The starting design was a 120-residue nanobody directed against a Raoultibacter toxin of the RelE/ParE family, part of a type II toxin-antitoxin system.

Target sequence: MTVVKRTGTFNENVLAKVDSIRVLNEIERKIILLETVPSLGANDLPASIQHRFGTNVRRIVCPPFLIIYEYFEDADVVIVYDLIHGRQAY

Starting nanobody: QVQLQESGGGLVQAGGSLRLSCAASGSISSFLALGWYRQAPGKQRELVAAILRSGKTEYANSVKGRFTISRDNAANTVYLQMNSLKPEDTAVYYCNVRLYGRDGGTANYWGQGTQVTVSS

Modelled complex:
Amino acid sequence: MTVVKRTGTFNENVLAKVDSIRVLNEIERKIILLETVPSLGANDLPASIQHRFGTNVRRIVCPPFLIIYEYFEDADVVIVYDLIHGRQAY
Amino acid sequence: QVQLQESGGGLVQAGGSLRLSCAASGSISSFLALGWYRQAPGKQRELVAAILRSGKTEYANSVKGRFTISRDNAANTVYLQMNSLKPEDTAVYYCNVRLYGRDGGTANYWGQGTQVTVSS
Repeated sequence: MTVVKRTGTFNENVLAKVDSIRVLNEIERKIILLETVPSLGANDLPASIQHRFGTNVRRIVCPPFLIIYEYFEDADVVIVYDLIHGRQAY
Repeated sequence: QVQLQESGGGLVQAGGSLRLSCAASGSISSFLALGWYRQAPGKQRELVAAILRSGKTEYANSVKGRFTISRDNAANTVYLQMNSLKPEDTAVYYCNVRLYGRDGGTANYWGQGTQVTVSS
């Protein structure tokens, strides 16, 4: 199983920004799925996001948010970098 | 570490009321979310009611106006008042507590469940 790690920035943004149990449940479900499907997220991020996080990041949509993460295939590790509002990403 | 114990389930006729309780063995004052979920035979577990860190409450559409989630922080207990019960409310009811974790993440705790059966 892929090891999934979360940054402090991600955790703090969940605490600060998520005020819906349904959204919280979806975020948690997607994080769990990364243990078995680390390529789940799309890699079609705009240049503004790539400047912030690097060119190898992926996104998962959990409206109104995006989960930004990177999969390090050689180590079989996912690092979940951030939770950002989809409107602010583009 | 938190252990959760549900109580208050049972058999009740349609139109009746039950009050579920969830006692926590450790402090839940740092909660991110407190909630009740239910699972009927052959169905997925579904949200019934939740209290968020902000104090906001949320309910499944099927229970709005009939069920009320509340808590007693001093007693370290979460409640679900269920009024106007219907046979469709028959399920195992689970308490869920999500605490703010040490690293800014969450710790997620579940009770073992209590059966609610509503006869027609």

The nanobody sat across two helical stretches of the toxin and the loop between them. Its CDR2 covered that loop, with Leu52 against the toxin's Asp19 and Ser20, and Ser54 and Lys56 hydrogen-bonded to Asp19. The binder's Leu47, Ala50 and Glu58 surrounded the toxin's Ile21, while Leu32 and Tyr100 met its Leu15. Farther along, the binder's Tyr37 and Arg98 hydrogen-bonded to the toxin's Asn25.

Numbering is sequential along each chain, not by an antibody scheme; here, residues numbered below 30 belong to the toxin and the rest to the binder. All structures and effects on binding were computed, and none was measured. Each mutant was made from the best design so far, called the template, and compared with it.

The first mutant, L52R, replaced the CDR2 leucine that lay against the toxin's Asp19 and Ser20. Predicted affinity fell, and no reliable binding pose emerged. Although arginine could in principle pair with Asp19, its long, charged side chain may have fitted poorly against the loop.

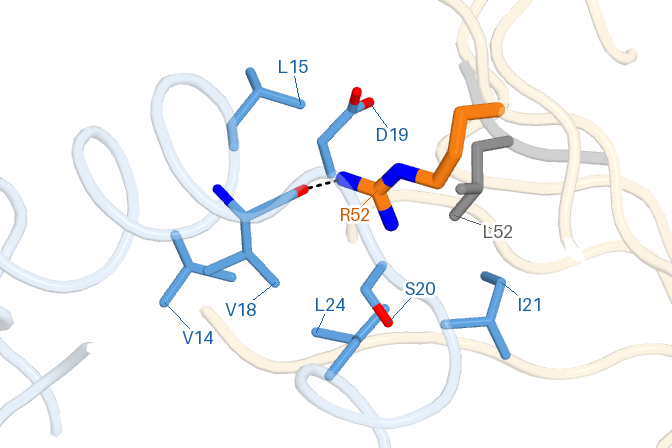
L52R near the toxin's Asp19, Ser20 and Ile21, with the old side chain gray, the new one orange and target residues blue. Each close-up shows one of several predicted models, with close polar atoms joined by dashes; the text counts only contacts that most of the models share.

L52N+K56T changed the same leucine along with Lys56, which touched Asp19 and hydrogen-bonded to its backbone. Predicted affinity held about level, and the template was retained. Thr56 made no lasting contact, but Asn52 now bonded to the Asp19 backbone, Arg53 to the Leu15 backbone and Glu58 to Ser20. The new bonds may have offset what was lost.

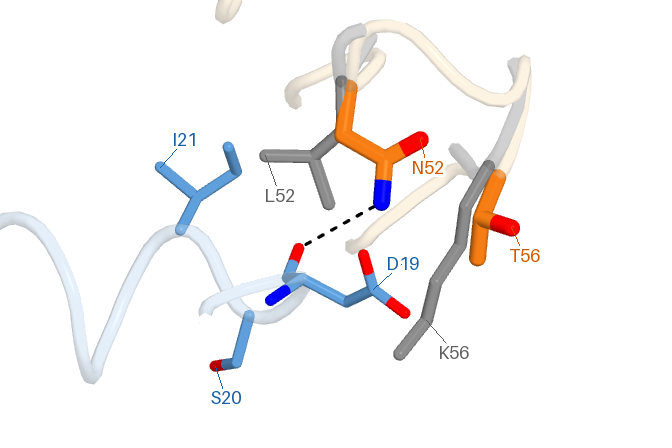
L52N+K56T beside the toxin's Asp19, Ser20 and Ile21.

L52K put lysine in place of the leucine resting on Asp19 and Ser20. The swap lowered predicted affinity and left the pose uncertain. As with arginine, a nearby acid apparently did not make up for bringing a charge into a packing position.

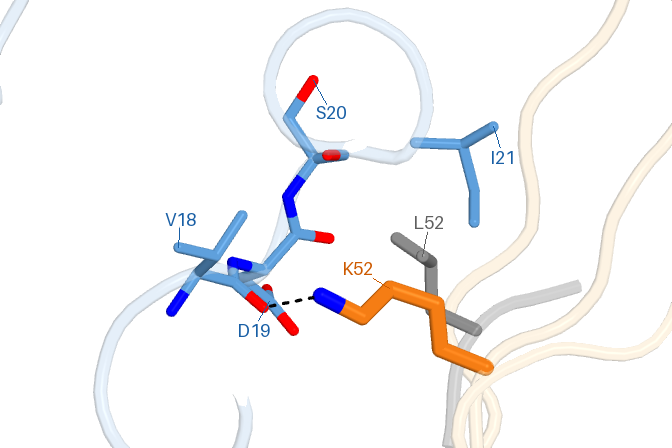
L52K with target residues Val18 through Ile21.

L52D gave that same loop-facing position a short, acidic side chain. Again predicted affinity fell, with no dependable pose. Since charges of both signs fared poorly while neutral asparagine was tolerated in a double mutant, the cost of shielding a charge from water was a plausible common cause.

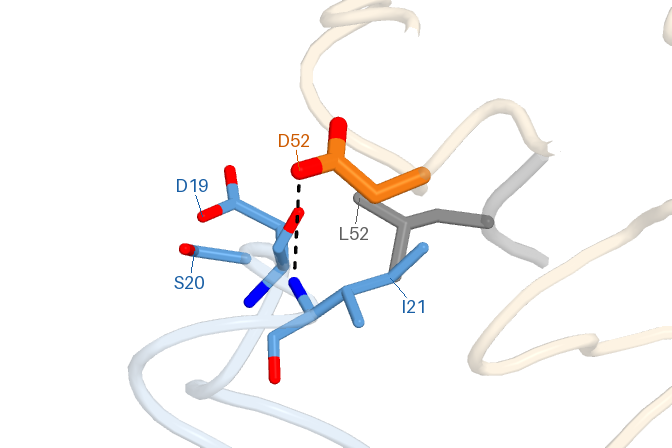
L52D next to the toxin's Asp19, Ser20 and Ile21.

In CDR3, R98M removed an arginine that hydrogen-bonded to the toxin's Asn25 and formed a salt bridge with Glu28. Predicted affinity rose, and this mutant became the template. Met98 packed against Leu24. Elsewhere, Lys56 gained a salt bridge to Asp19, Tyr100 bonded to the Asn11 backbone, and Thr106 reached Arg6. A flexible, nonpolar side chain probably suited the helix's leucine better than a charged one, since salt bridges must compete with water and often contribute less than they appear to.

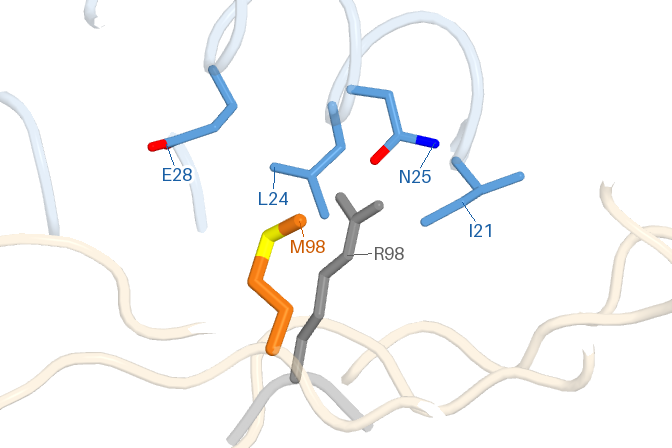
R98M facing the toxin's Ile21, Leu24, Asn25 and Glu28.

E58Y exchanged the CDR2 glutamate that lay against the toxin's Ile21 and hydrogen-bonded to its backbone. A large fall in predicted affinity followed, and the complex could not be modelled with confidence. A bulky ring was probably unable to reproduce the carboxylate's close approach to the backbone at the start of the helix.

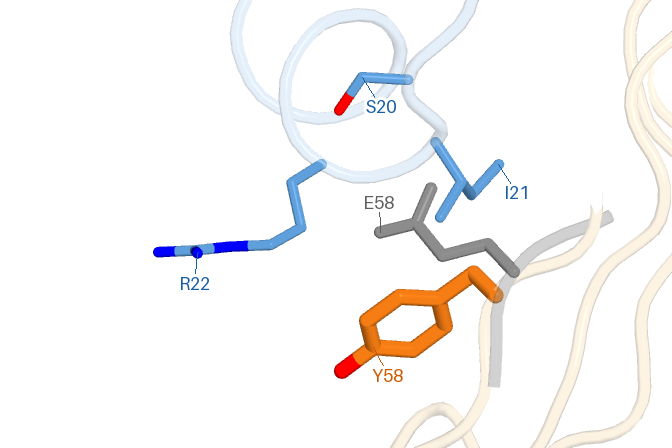
E58Y near the toxin's Ser20, Ile21 and Arg22.

A50M lengthened another CDR2 residue in contact with Ile21. Predicted affinity dropped steeply, and no trustworthy pose was found. Methionine is chemically compatible with isoleucine, so size was the likelier problem: alanine seemed to leave the space that Ile21 needed.

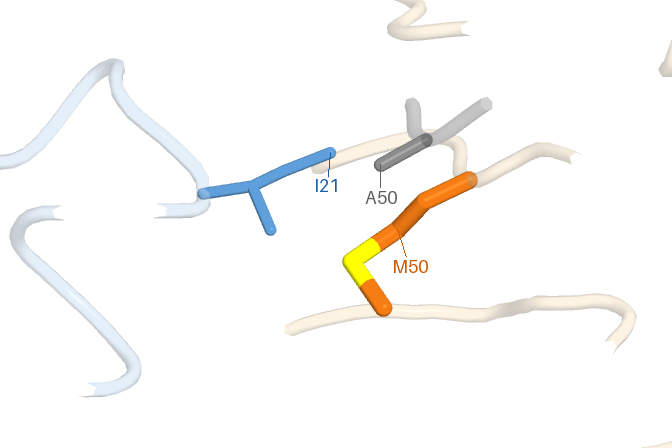
A50M opposite the toxin's Ile21.

L32I+R53A altered two residues near the toxin's Leu15, which Leu32 of CDR1 packed against in the template and Arg53 of CDR2 only grazed. The pair raised predicted affinity and was carried forward. Ile32 touched both Leu15 and Leu24, and Ala53 settled against Leu15. Hydrogen bonds from Tyr37 to Asn25, Lys56 to the Asp19 backbone and Thr106 to Arg6 disappeared. Better nonpolar packing may have outweighed those losses, though neither swap could be credited alone.

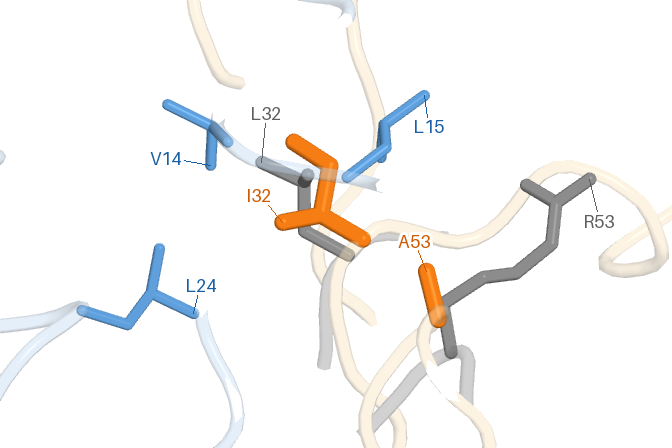
L32I+R53A around the toxin's Val14, Leu15 and Leu24.

S54I replaced a CDR2 serine that by now only brushed the toxin's Leu15, Ala16, Val18 and Asp19. Predicted affinity rose, making this the new template. Ile54 lay against Ala16, Lys17 and Asp19, where the helix runs into the loop. The larger side chain probably covered surface that serine had left open; even charged residues offer carbon atoms to pack against.

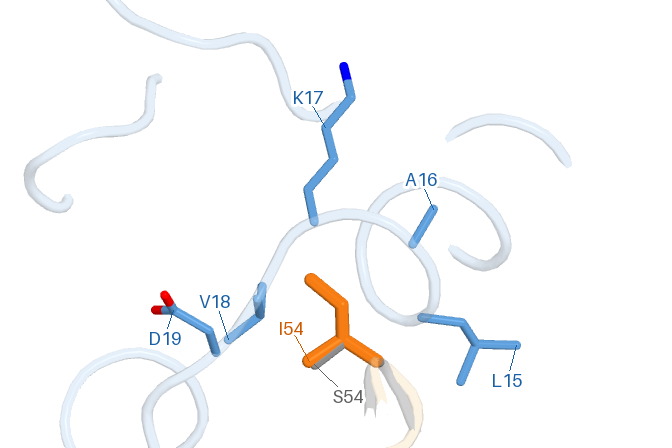
S54I alongside target residues Leu15 through Asp19.

T106P swapped a CDR3 threonine that touched and hydrogen-bonded to the toxin's Glu28. Predicted affinity was essentially unchanged, so the threonine stayed. Pro106 packed against Arg6 and Glu28, suggesting that the hydrogen bond was dispensable or that the extra packing compensated for it.

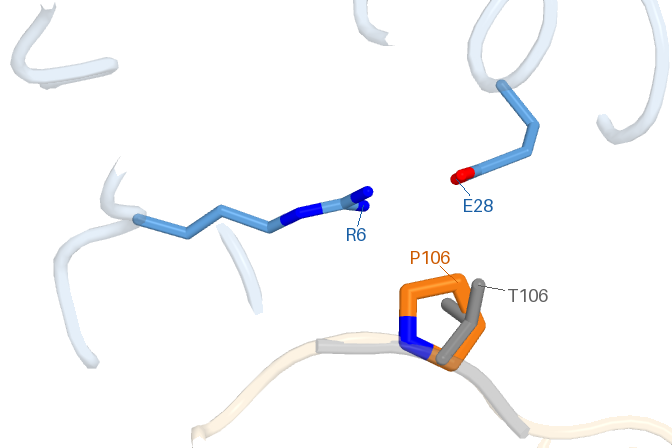
T106P with the toxin's Arg6 and Glu28.

A33S+L52I changed Ala33 of CDR1, which skimmed the toxin's Ile21 and Leu24, and Leu52, which now spanned Val18 through Ile21. This combination reduced predicted affinity. Ser33 remained a marginal contact, and Ile52 no longer reached Val18. Leu47 lost Ile21, Met98 shifted from Leu24 to Glu28, and Lys56 traded its salt bridge for a bond to the Asp19 backbone. Either a hydroxyl near nonpolar residues or isoleucine's different branching could have disturbed the fit.

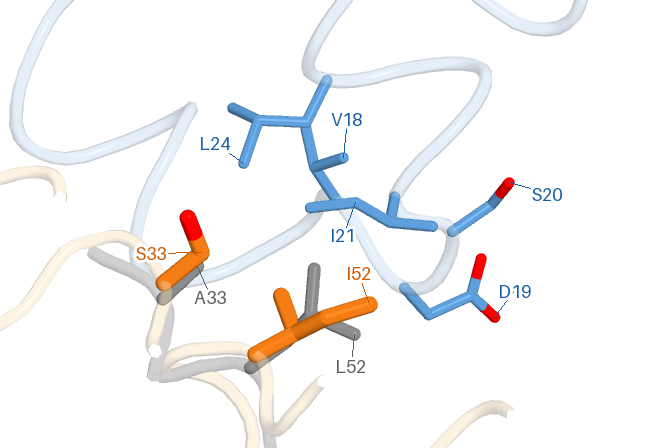
A33S+L52I near the toxin's Val18 through Ile21 and Leu24.

A33F+G104L enlarged that lightly touching alanine and a CDR3 glycine whose backbone hydrogen-bonded to the toxin's Asn11. Predicted affinity fell sharply. Phe33 packed against Leu24, and Leu104 reached Thr7 while keeping the backbone bond. However, Met98 lost Leu24, Leu52 lost Val18, and the Lys56 salt bridge again gave way to a backbone bond. The ring may have displaced Met98, or CDR3 may have needed glycine's flexibility; the double mutant could not distinguish these explanations.

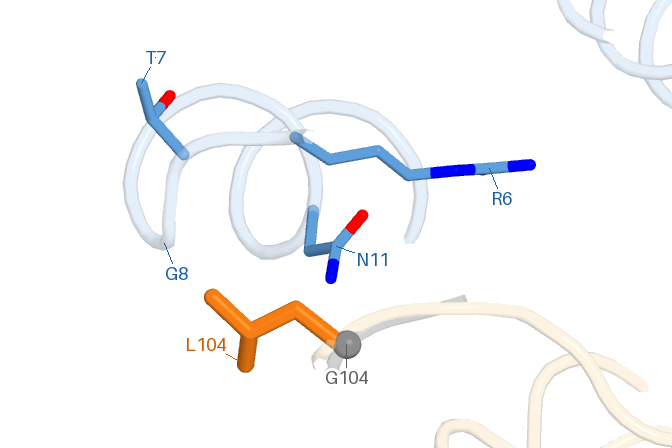
The G104L swap beside the toxin's Arg6, Thr7, Gly8 and Asn11.

S30G trimmed a CDR1 serine that had no consistent contact with the toxin. Predicted affinity stayed about the same, and the swap was not adopted. Gly30 also remained clear of the target, as expected for a position outside the interface.

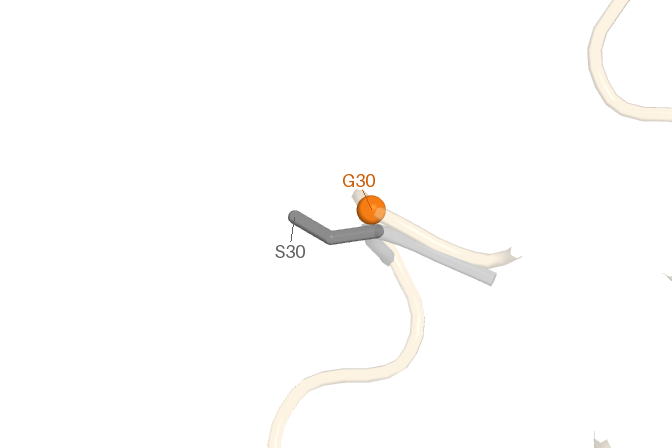
S30G, with no target residue close enough to be drawn.

A50Y placed an aromatic ring at the alanine that touched the toxin's Ile21. The result was a large fall in predicted affinity. Tyr50 did pack against Ile21 and bond to its backbone, but Leu52 lost Val18, and Lys56 exchanged its salt bridge for a backbone bond. Together with A50M, this suggested that extra bulk here upset the seating of CDR2, even when the new residue made attractive contacts.

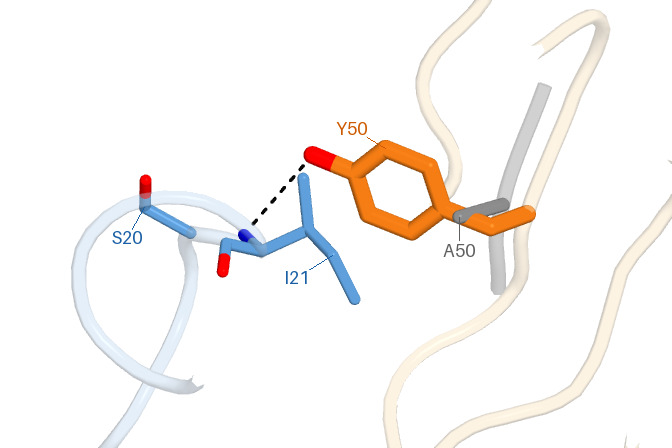
A50Y beside the toxin's Ser20 and Ile21.

I54V+E58K shortened the isoleucine lying on the toxin's Ala16, Lys17 and Asp19, and reversed the charge of the glutamate bonded to the Ile21 backbone. Predicted affinity plunged, and no convincing pose remained. Lysine cannot accept a hydrogen bond from a backbone amide, and the earlier E58Y result cast suspicion on the loss of glutamate, but reduced packing by Val54 may also have contributed.

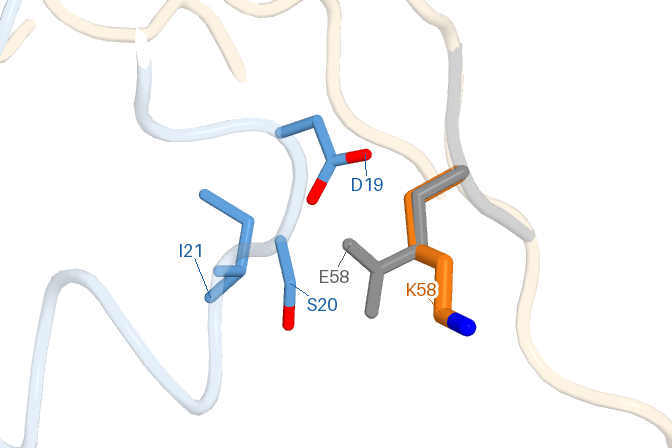
The E58K swap, laid onto the template's pose, near the toxin's Asp19, Ser20 and Ile21.

G105T added a side chain to a CDR3 glycine that lay just within reach of the toxin's Arg6. There was no appreciable change in predicted affinity, and the template stood. Thr105 touched Arg6 just as lightly, suggesting a peripheral position. Leu52 lost its Val18 contact at no evident cost, so that loss alone probably did not explain the earlier declines.

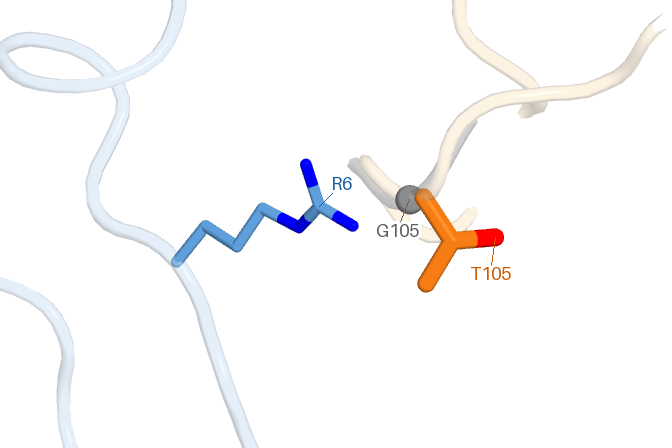
G105T near the toxin's Arg6.

The best design overall was the template established by S54I, carrying L32I+R53A+S54I+R98M. Its predicted affinity was far higher than that of the starting nanobody, and its interface was modelled with confidence.

Final nanobody: QVQLQESGGGLVQAGGSLRLSCAASGSISSFIALGWYRQAPGKQRELVAAILAIGKTEYANSVKGRFTISRDNAANTVYLQMNSLKPEDTAVYYCNVMLYGRDGGTANYWGQGTQVTVSS

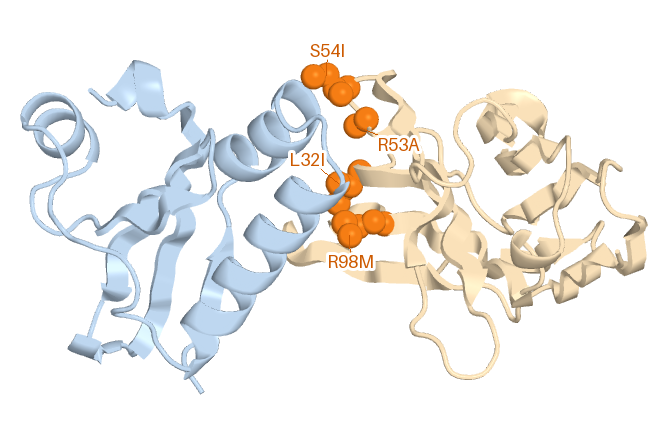
The whole final complex, with the target pale blue, the binder pale orange and the side chains that differ from the start shown as orange spheres.

For this target, the predictions favored nonpolar packing on the helices, supported by well-placed polar contacts. The toxin's Leu15 and Leu24 were best covered by the binder's Ile32, Ala53, Met98 and Tyr100, and the end of the Leu15 helix by Ile54. The loop favored an uncharged residue at binder position 52, with leucine unsurpassed, while Lys56 paired with Asp19. The toxin's Ile21 called for a small residue at position 50, Leu47 alongside, and Glu58 bonded to its backbone. Tyr100 and Gly104 held Asn11, whereas positions 30, 105 and 106 tolerated the swaps tried. The changes to avoid were charge at 52, bulk at 50 and loss of the glutamate at 58, along with the paired swaps that altered Ala33.